# Refining a minibinder against a NIPSNAP domain-containing protein

The binder covers an exposed β-strand and the neighbouring helices of its target, a NIPSNAP domain-containing protein from Pseudomonadota. Its first strand pairs with that target strand, while its helix lies across nonpolar side chains and a cluster of arginines. All structures and binding effects here come from prediction rather than measurement.

Target sequence: MRCFLFLPEVEPVVSHKFFEFRRYLLKPGGIAPTIAAWKQAIAPAKSYTSHLIANMYALDGPPRITHIWGFSSLEERMALRAHHYAEGLWPPKGGPQQIVKATSTICLSEAWSPMR

Starting binder: QRYTADVEQRRYDINEDRFEVETTVTVRSDDGERVTKTRRAIFKKTDESIARAMALFRDAEDDADEELLRFLRR

In silico complex, binder last:
Amino acid sequence: MRCFLFLPEVEPVVSHKFFEFRRYLLKPGGIAPTIAAWKQAIAPAKSYTSHLIANMYALDGPPRITHIWGFSSLEERMALRAHHYAEGLWPPKGGPQQIVKATSTICLSEAWSPMR
Amino acid sequence: QRYTADVEQRRYDINEDRFEVETTVTVRSDDGERVTKTRRAIFKKTDESIARAMALFRDAEDDADEELLRFLRR
């Protein structure tokens, strides 16, 4: 898996209570069009994208994309998602057609998590 | 204590014209409580149906969030 690098200005220590792992299994050749669609759908919602911890895609094996998101509360996540959908940014054009399987997993973090 | 919510959607071709969508929500705690719900739908292979499949996934995520809130507010 390969991820984007953070700029130094990003706070390296953020207290998160909830982490969300989003995984997409894609059709052959699906990574590039899905990343392009995702960038178009996510970029306008900067208040939401500040919660993106990692954006990864597979270098080999079945085409896969993984996103990791962090939130201080479920209410925060719900509000951010509602705003994101209200702006008409979902579903991104071209991306959803590539998906064979989608998963979302939300975990409550311990206070001493490395990503707290 | 620890809680997880998992939402999974798989898409299966039925034939040239149709696919099936299976969407499963599982919310669990580390003390052994678990709630699982599965929904199935059959769609024609159109762009509108892909959007509907994504809306089902979003609805399941909202259900999972609400179920997690119920656990956390006990």
């Amino acid at each position: 898996m390969r991820c984007f690098l953070f700029l130094p200005e990003v706070e390296p220590v953020v207290s998160h209570k909830f982490f969300e792992f989003r995984r997409y299994l894609l059709k052959p050749g699906g990574i590039a069009p899905t990343i392009a669609a995702w960038k178009q759908a996510i970029a306008p919602a900067k208040s939401y994208t500040s919660h993106l911890i990692a954006n990864m895609y597979a270098l080999d094996g079945p085409p896969r994309i993984t996103h990791i998101w962090g939130f201080s509360s479920l209410e925060e996540r719900m509000a951010l998602r509602a705003h994101h959908y209200a702006e008409g940014l979902w579903p991104p054009k071209g991306g959803p057609q590539q998906i064979v399987k989608a998963t979302s997993t939300i975990c409550l973090s311990e206070a001493w998590s490395p990503m707290r | 204590q620890r809680y997880t919510a998992d939402v999974e959607q798989r898409r299966y071709d039925i034939n040239e014209d149709r696919f099936e969508v299976e969407t499963t929500v599982t919310v669990r705690s580390d003390d052994g409580e678990r709630v699982t719900k599965t929904r199935r739908a059959i769609f024609k292979k159109t762009d509108e149906s892909i959007a509907r499949a994504m809306a089902l996934f979003r609805d399941a995520e909202d259900d999972a969030d609400e179920e997690l809130l119920r656990f956390l507010r006990r």

Each round makes substitutions in the template, the best design so far. Residues belong to the binder unless marked as the target's.

## Round 1

With asparagine in place of Asp6 and Arg73, and valine in place of Arg10, predicted binding is stronger than for the starting design. Val10 still touches target Lys101 but removes a nearby positive charge, plausibly helping Glu8 form its new salt bridge to that lysine. Asn6 keeps the hydrogen bond to target Thr105, while Asn73 gives up a salt bridge to target Glu75. All three carry forward, their separate effects unknown.

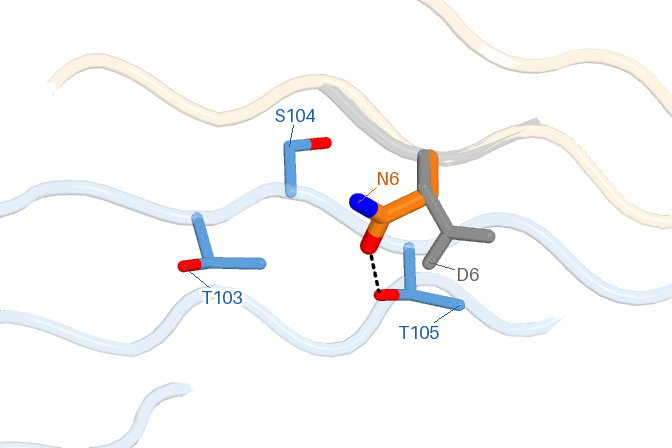
Asparagine (orange) in place of Asp6 (gray), with target Thr103, Ser104 and Thr105 (blue). These views use one predicted model apiece and draw its polar contacts as dashes; the text follows the consensus of the predictions, so the two can differ.

## Round 2

Upon putting serine in place of Ala5 and lysine in place of Arg58, the complex is predicted to form more readily. Both keep their contacts, a backbone hydrogen bond to target Ile106 and packing against target Tyr85, respectively. Elsewhere, Met54 gains target Ile99 and Arg2 loses target Glu110. The contacts leave the improvement unexplained. Both substitutions join the template.

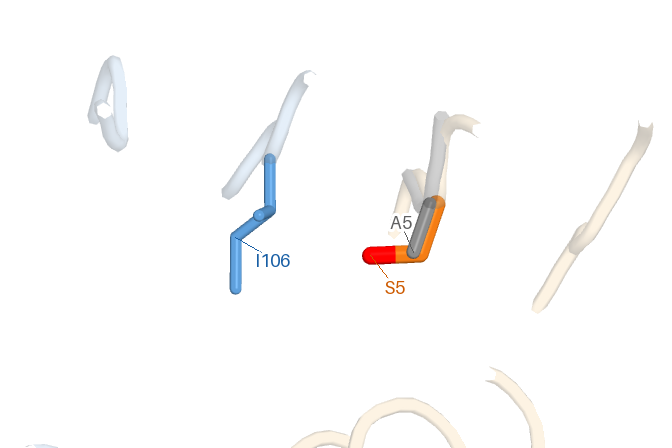
Serine in place of Ala5, with target Ile106.

## Round 3

The variant assessed here has tyrosine in place of Glu8 and Met54, and lysine in place of Leu72, and its predicted binding is far weaker than the template's. No reliable pose emerges. Tyrosine cannot reproduce Glu8's salt bridge, and the helix substitutions may disturb packing against target Pro96, Ile99 and Leu108.

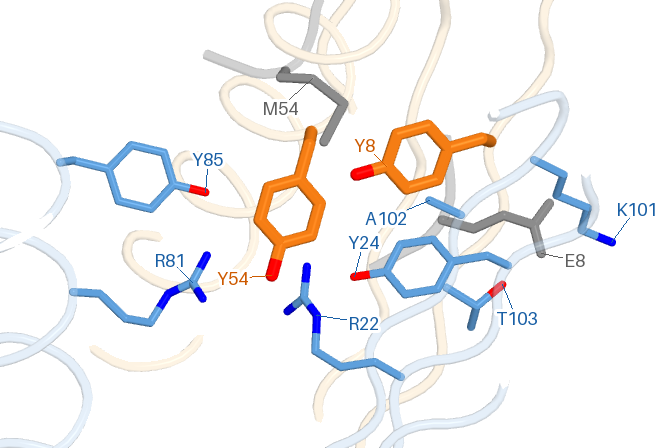
Tyrosine in place of Glu8 and Met54, overlaid on the template's pose, with target Tyr85 and Lys101.

## Round 4

If the binder takes alanine in place of Glu8 and Glu66, and serine in place of Asp62, the complex is expected to form far less readily. Its geometry is uncertain. Asp62 and Glu66 have little contact with the target in the template, so suspicion falls on losing Glu8's salt bridge.

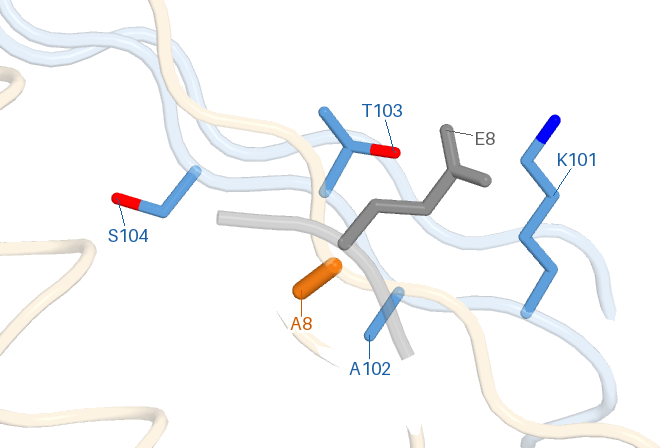
Alanine in place of Glu8, overlaid on the template's pose, with target Lys101.

## Round 5

With lysine in place of Glu8, aspartate in place of Ile50 and phenylalanine in place of Leu72, predicted binding is far weaker. The binder shifts, losing strand hydrogen bonds to target Ser104, Thr105 and Ile106. Lys8 sits near the like charge of target Arg77, and Asp50 loses isoleucine's packing against target Pro96. These changes apparently outweigh Phe72's broader contacts.

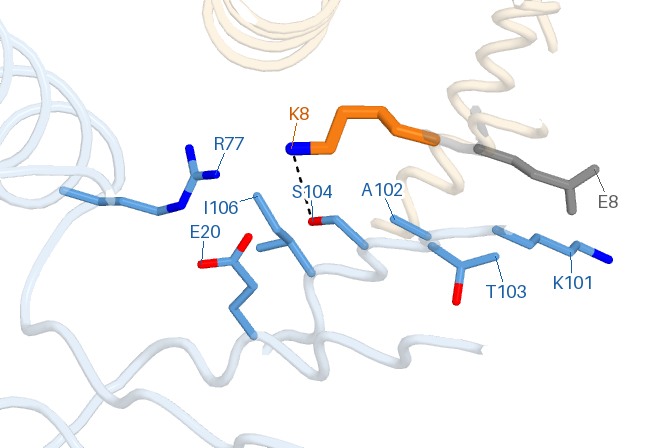
Lysine in place of Glu8, with target Arg77, Lys101 and Ser104.

## Round 6

Upon putting serine in place of Arg2 and methionine in place of Gln9, the modelled complex forms less readily. Loop position 2 only grazes the target either way, and Met9 keeps the backbone bond to target Ala102 without adding packing. Arg11 loses its hydrogen bond to target Pro96 and approaches positively charged target Lys27, a possible cost.

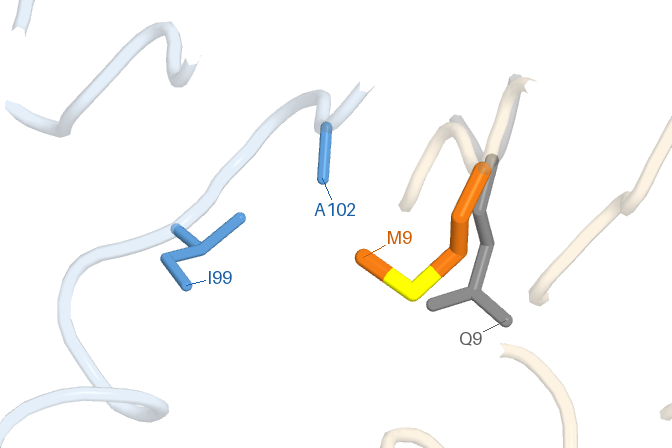
Methionine in place of Gln9, with target Ile99 and Ala102.

## Round 7

This variant has glycine in place of Ser5, phenylalanine in place of Gln9 and leucine in place of Met54, and its computed binding is weaker. Phe9 packs against target Ile99 and Ala102, but Leu54 no longer reaches that isoleucine. Arg11 loses hydrogen bonds to the target backbone at Pro96 and Ile99, perhaps costing more than the ring gains.

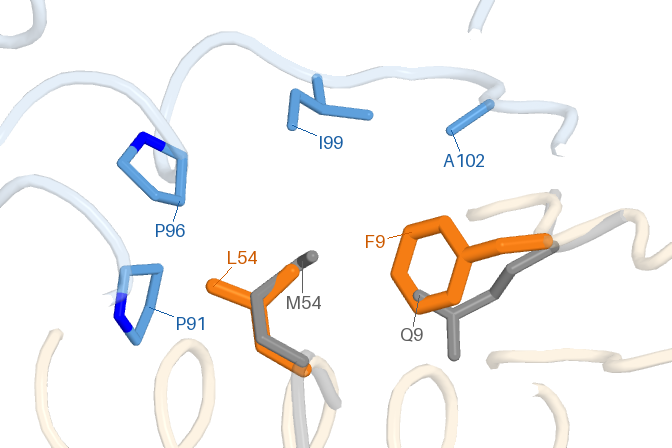
Phenylalanine in place of Gln9 and leucine in place of Met54, with target Pro96, Ile99 and Ala102.

## Round 8

If the binder takes methionine in place of Gln9 and Leu72, the complex is expected to form less readily. Met72 trades target Leu108 for target Phe18 and Leu74, and Arg11 loses its hydrogen bond to target Ile99. As in rounds 6 and 7, replacing Gln9 may unsettle Arg11, its neighbour on that face of the strand.

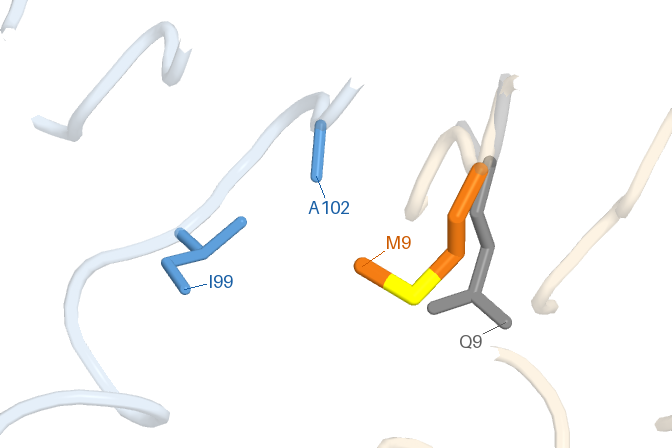
Methionine in place of Gln9, with target Ile99 and Ala102.

## Round 9

With lysine in place of Glu8 and arginine in place of Lys58, predicted binding is far weaker. The binder cannot be placed confidently. The starting design accommodates Arg58, so the likelier cause is charge reversal beside target Lys101.

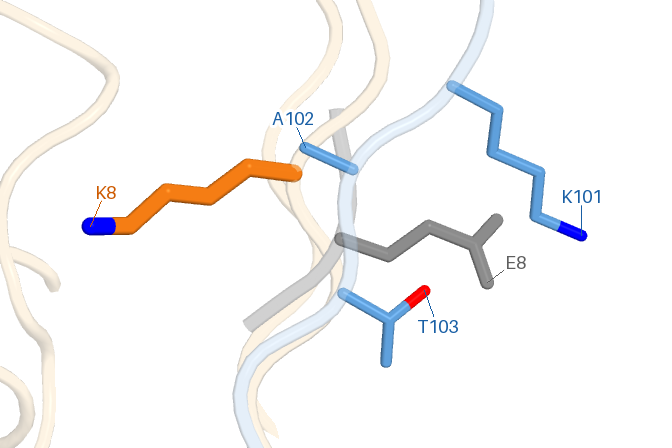
Lysine in place of Glu8, overlaid on the template's pose, with target Lys101.

## Round 10

Upon putting leucine in place of Glu8, glutamine in place of Glu66 and lysine in place of Leu72, the modelled complex forms far less readily. No dependable pose results. Leucine offers target Lys101 no countercharge, and Lys72 probably suits target Leu108 poorly.

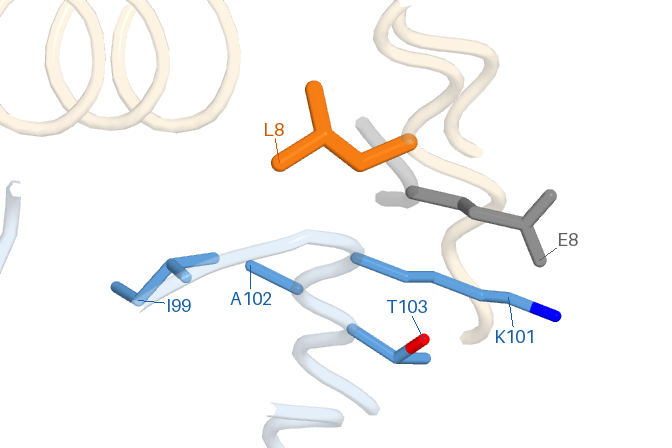
Leucine in place of Glu8, overlaid on the template's pose, with target Lys101.

## Round 11

The variant assessed here has aspartate in place of Glu8, isoleucine in place of Lys58 and serine in place of Glu66, and its predicted binding is far weaker. Its placement is unreliable. Aspartate keeps the charge but may be too short for target Lys101; branched Ile58 could also fit poorly against target Tyr85.

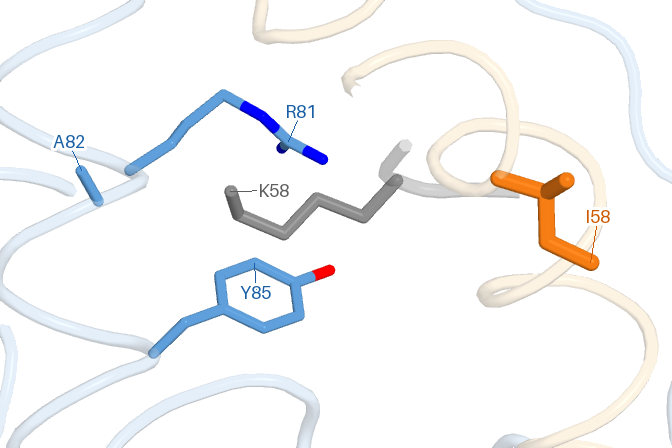
Isoleucine in place of Lys58, overlaid on the template's pose, with target Arg81 and Tyr85.

## Round 12

If the binder takes tyrosine in place of Ser5 and leucine in place of Ile50, the complex is expected to form less readily. Tyr5 lies across target Ser104 to Ile106 but loses serine's backbone hydrogen bond, and Leu50 loses target Pro96. The added packing seemingly fails to repay these losses.

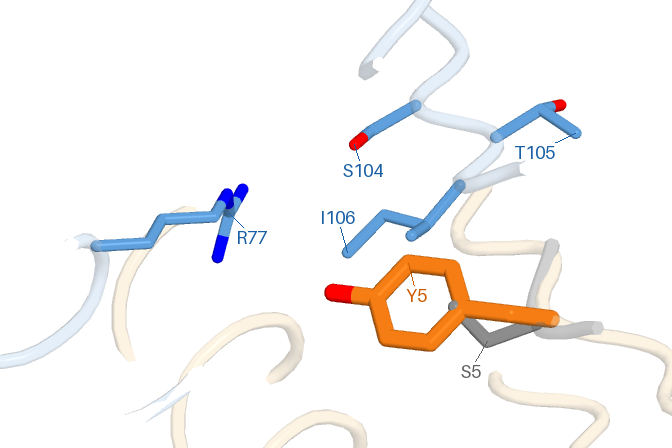
Tyrosine in place of Ser5, with target Ser104, Thr105 and Ile106.

## Round 13

With tryptophan in place of Met54 and methionine in place of Asp65, predicted binding is about the same. Trp54 adds a hydrogen bond to target Tyr85 and packing against target Pro91 and Ala102. Met65 exchanges the salt bridge to target Arg77 for nonpolar contact. Gain and loss may cancel, and the template stays unchanged.

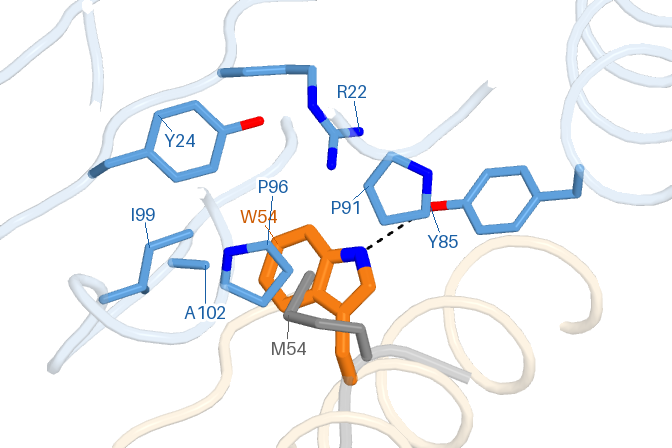
Tryptophan in place of Met54, with target Tyr85, Pro91 and Pro96.

## Round 14

Upon putting phenylalanine in place of Lys58 and tyrosine in place of Leu68, the modelled complex forms less readily. Phe58 keeps target Tyr85 and adds target Pro91. Tyr68 reaches target Phe18 but leaves target Ile106 and Leu108, suggesting that leucine fits this nonpolar patch better.

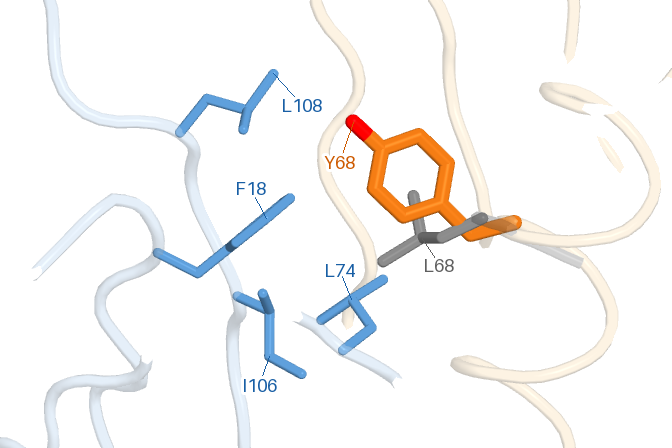
Tyrosine in place of Leu68, with target Phe18, Leu74, Ile106 and Leu108.

## Round 15

This variant has phenylalanine in place of Tyr3, tyrosine in place of Phe57 and leucine in place of Lys58, and its computed binding is far weaker. All three positions lose steady contact, releasing target Leu108, Ala102, Thr103 and Tyr85. Both strand and helix suffer, and no single substitution can be blamed.

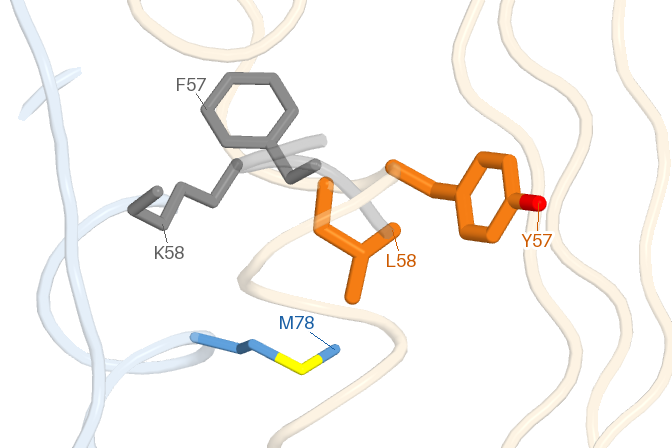
Tyrosine in place of Phe57 and leucine in place of Lys58, the template overlaid on the new pose, with target Met78.

## Round 16

If the binder takes alanine in place of Ser5, tyrosine in place of Phe57 and arginine in place of Lys58, the complex is expected to form less readily. Tyr57 gains hydrogen bonds to target Ser104 but loses target Thr103, and Met54 loses target Ile99. Because round 2 is also undone, tyrosine's own effect is unclear.

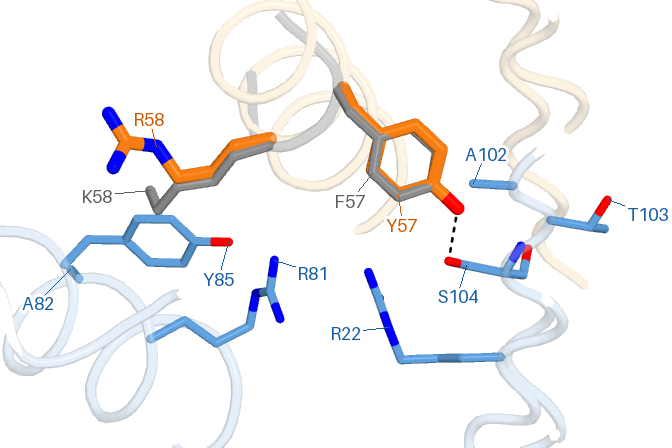
Tyrosine in place of Phe57 and arginine in place of Lys58, with target Tyr85, Ala102 and Ser104.

## Round 17

With phenylalanine in place of Tyr3, glutamate in place of Val7 and asparagine in place of Asp47, predicted binding is far weaker. No trustworthy pose emerges. In the template, Asp47 only brushes target Gln97, whereas Tyr3 and Val7 pair with target Leu108 and Ser104, so disturbed strand pairing is a plausible cause.

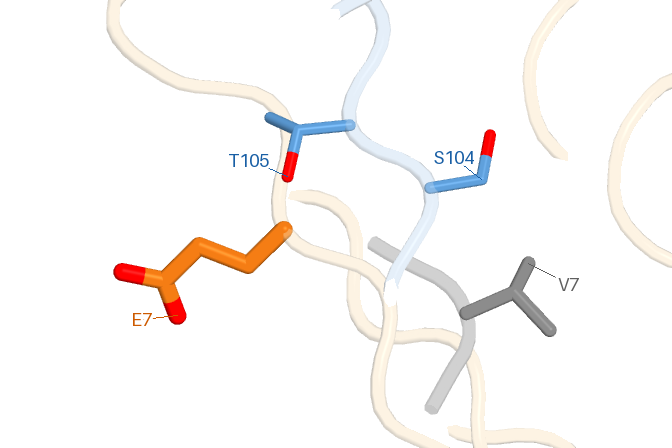
Glutamate in place of Val7, overlaid on the template's pose, with target Ser104 and Thr105.

## What this target wants from a binder

The best design is the template from round 2, carrying Ser5, Asn6, Val10, Lys58 and Asn73. It is predicted to bind far better than the start, with a confidently modelled interface.

Final binder: QRYTSNVEQVRYDINEDRFEVETTVTVRSDDGERVTKTRRAIFKKTDESIARAMALFKDAEDDADEELLRFLNR

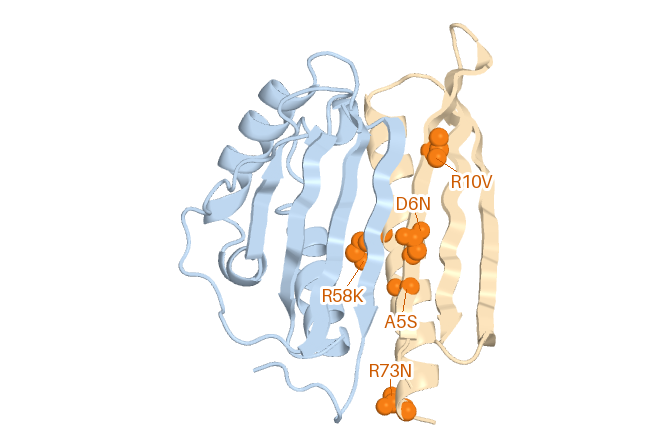
The final complex, with target pale blue, binder pale orange and substituted side chains as orange spheres.

The predictions favor a strand whose backbone pairs, through positions 3, 5, 7, 9 and 11, with the target from Leu108 to Val100. Along it, they favor glutamate at 8 and an uncharged residue at 10 beside target Lys101, serine at 5, and Gln9 alongside Arg11, which hydrogen-bonds to the target backbone.

On the helix, they favor nonpolar Ile50, Met54 and Phe57 over target Pro96 to Thr103, Lys58 against target Tyr85, and leucines 68, 69 and 72 on the patch around target Leu74 and Leu108. Acidic Glu61 meets target Arg22, Arg77 and Arg81, supported by Asp65, although methionine there is tolerated together with Trp54.

They disfavor replacing Glu8 or Gln9, placing charge at 7, 50 or 72, and adding bulk at the expense of backbone hydrogen bonds. Each caution is an inference from substitutions made in combination.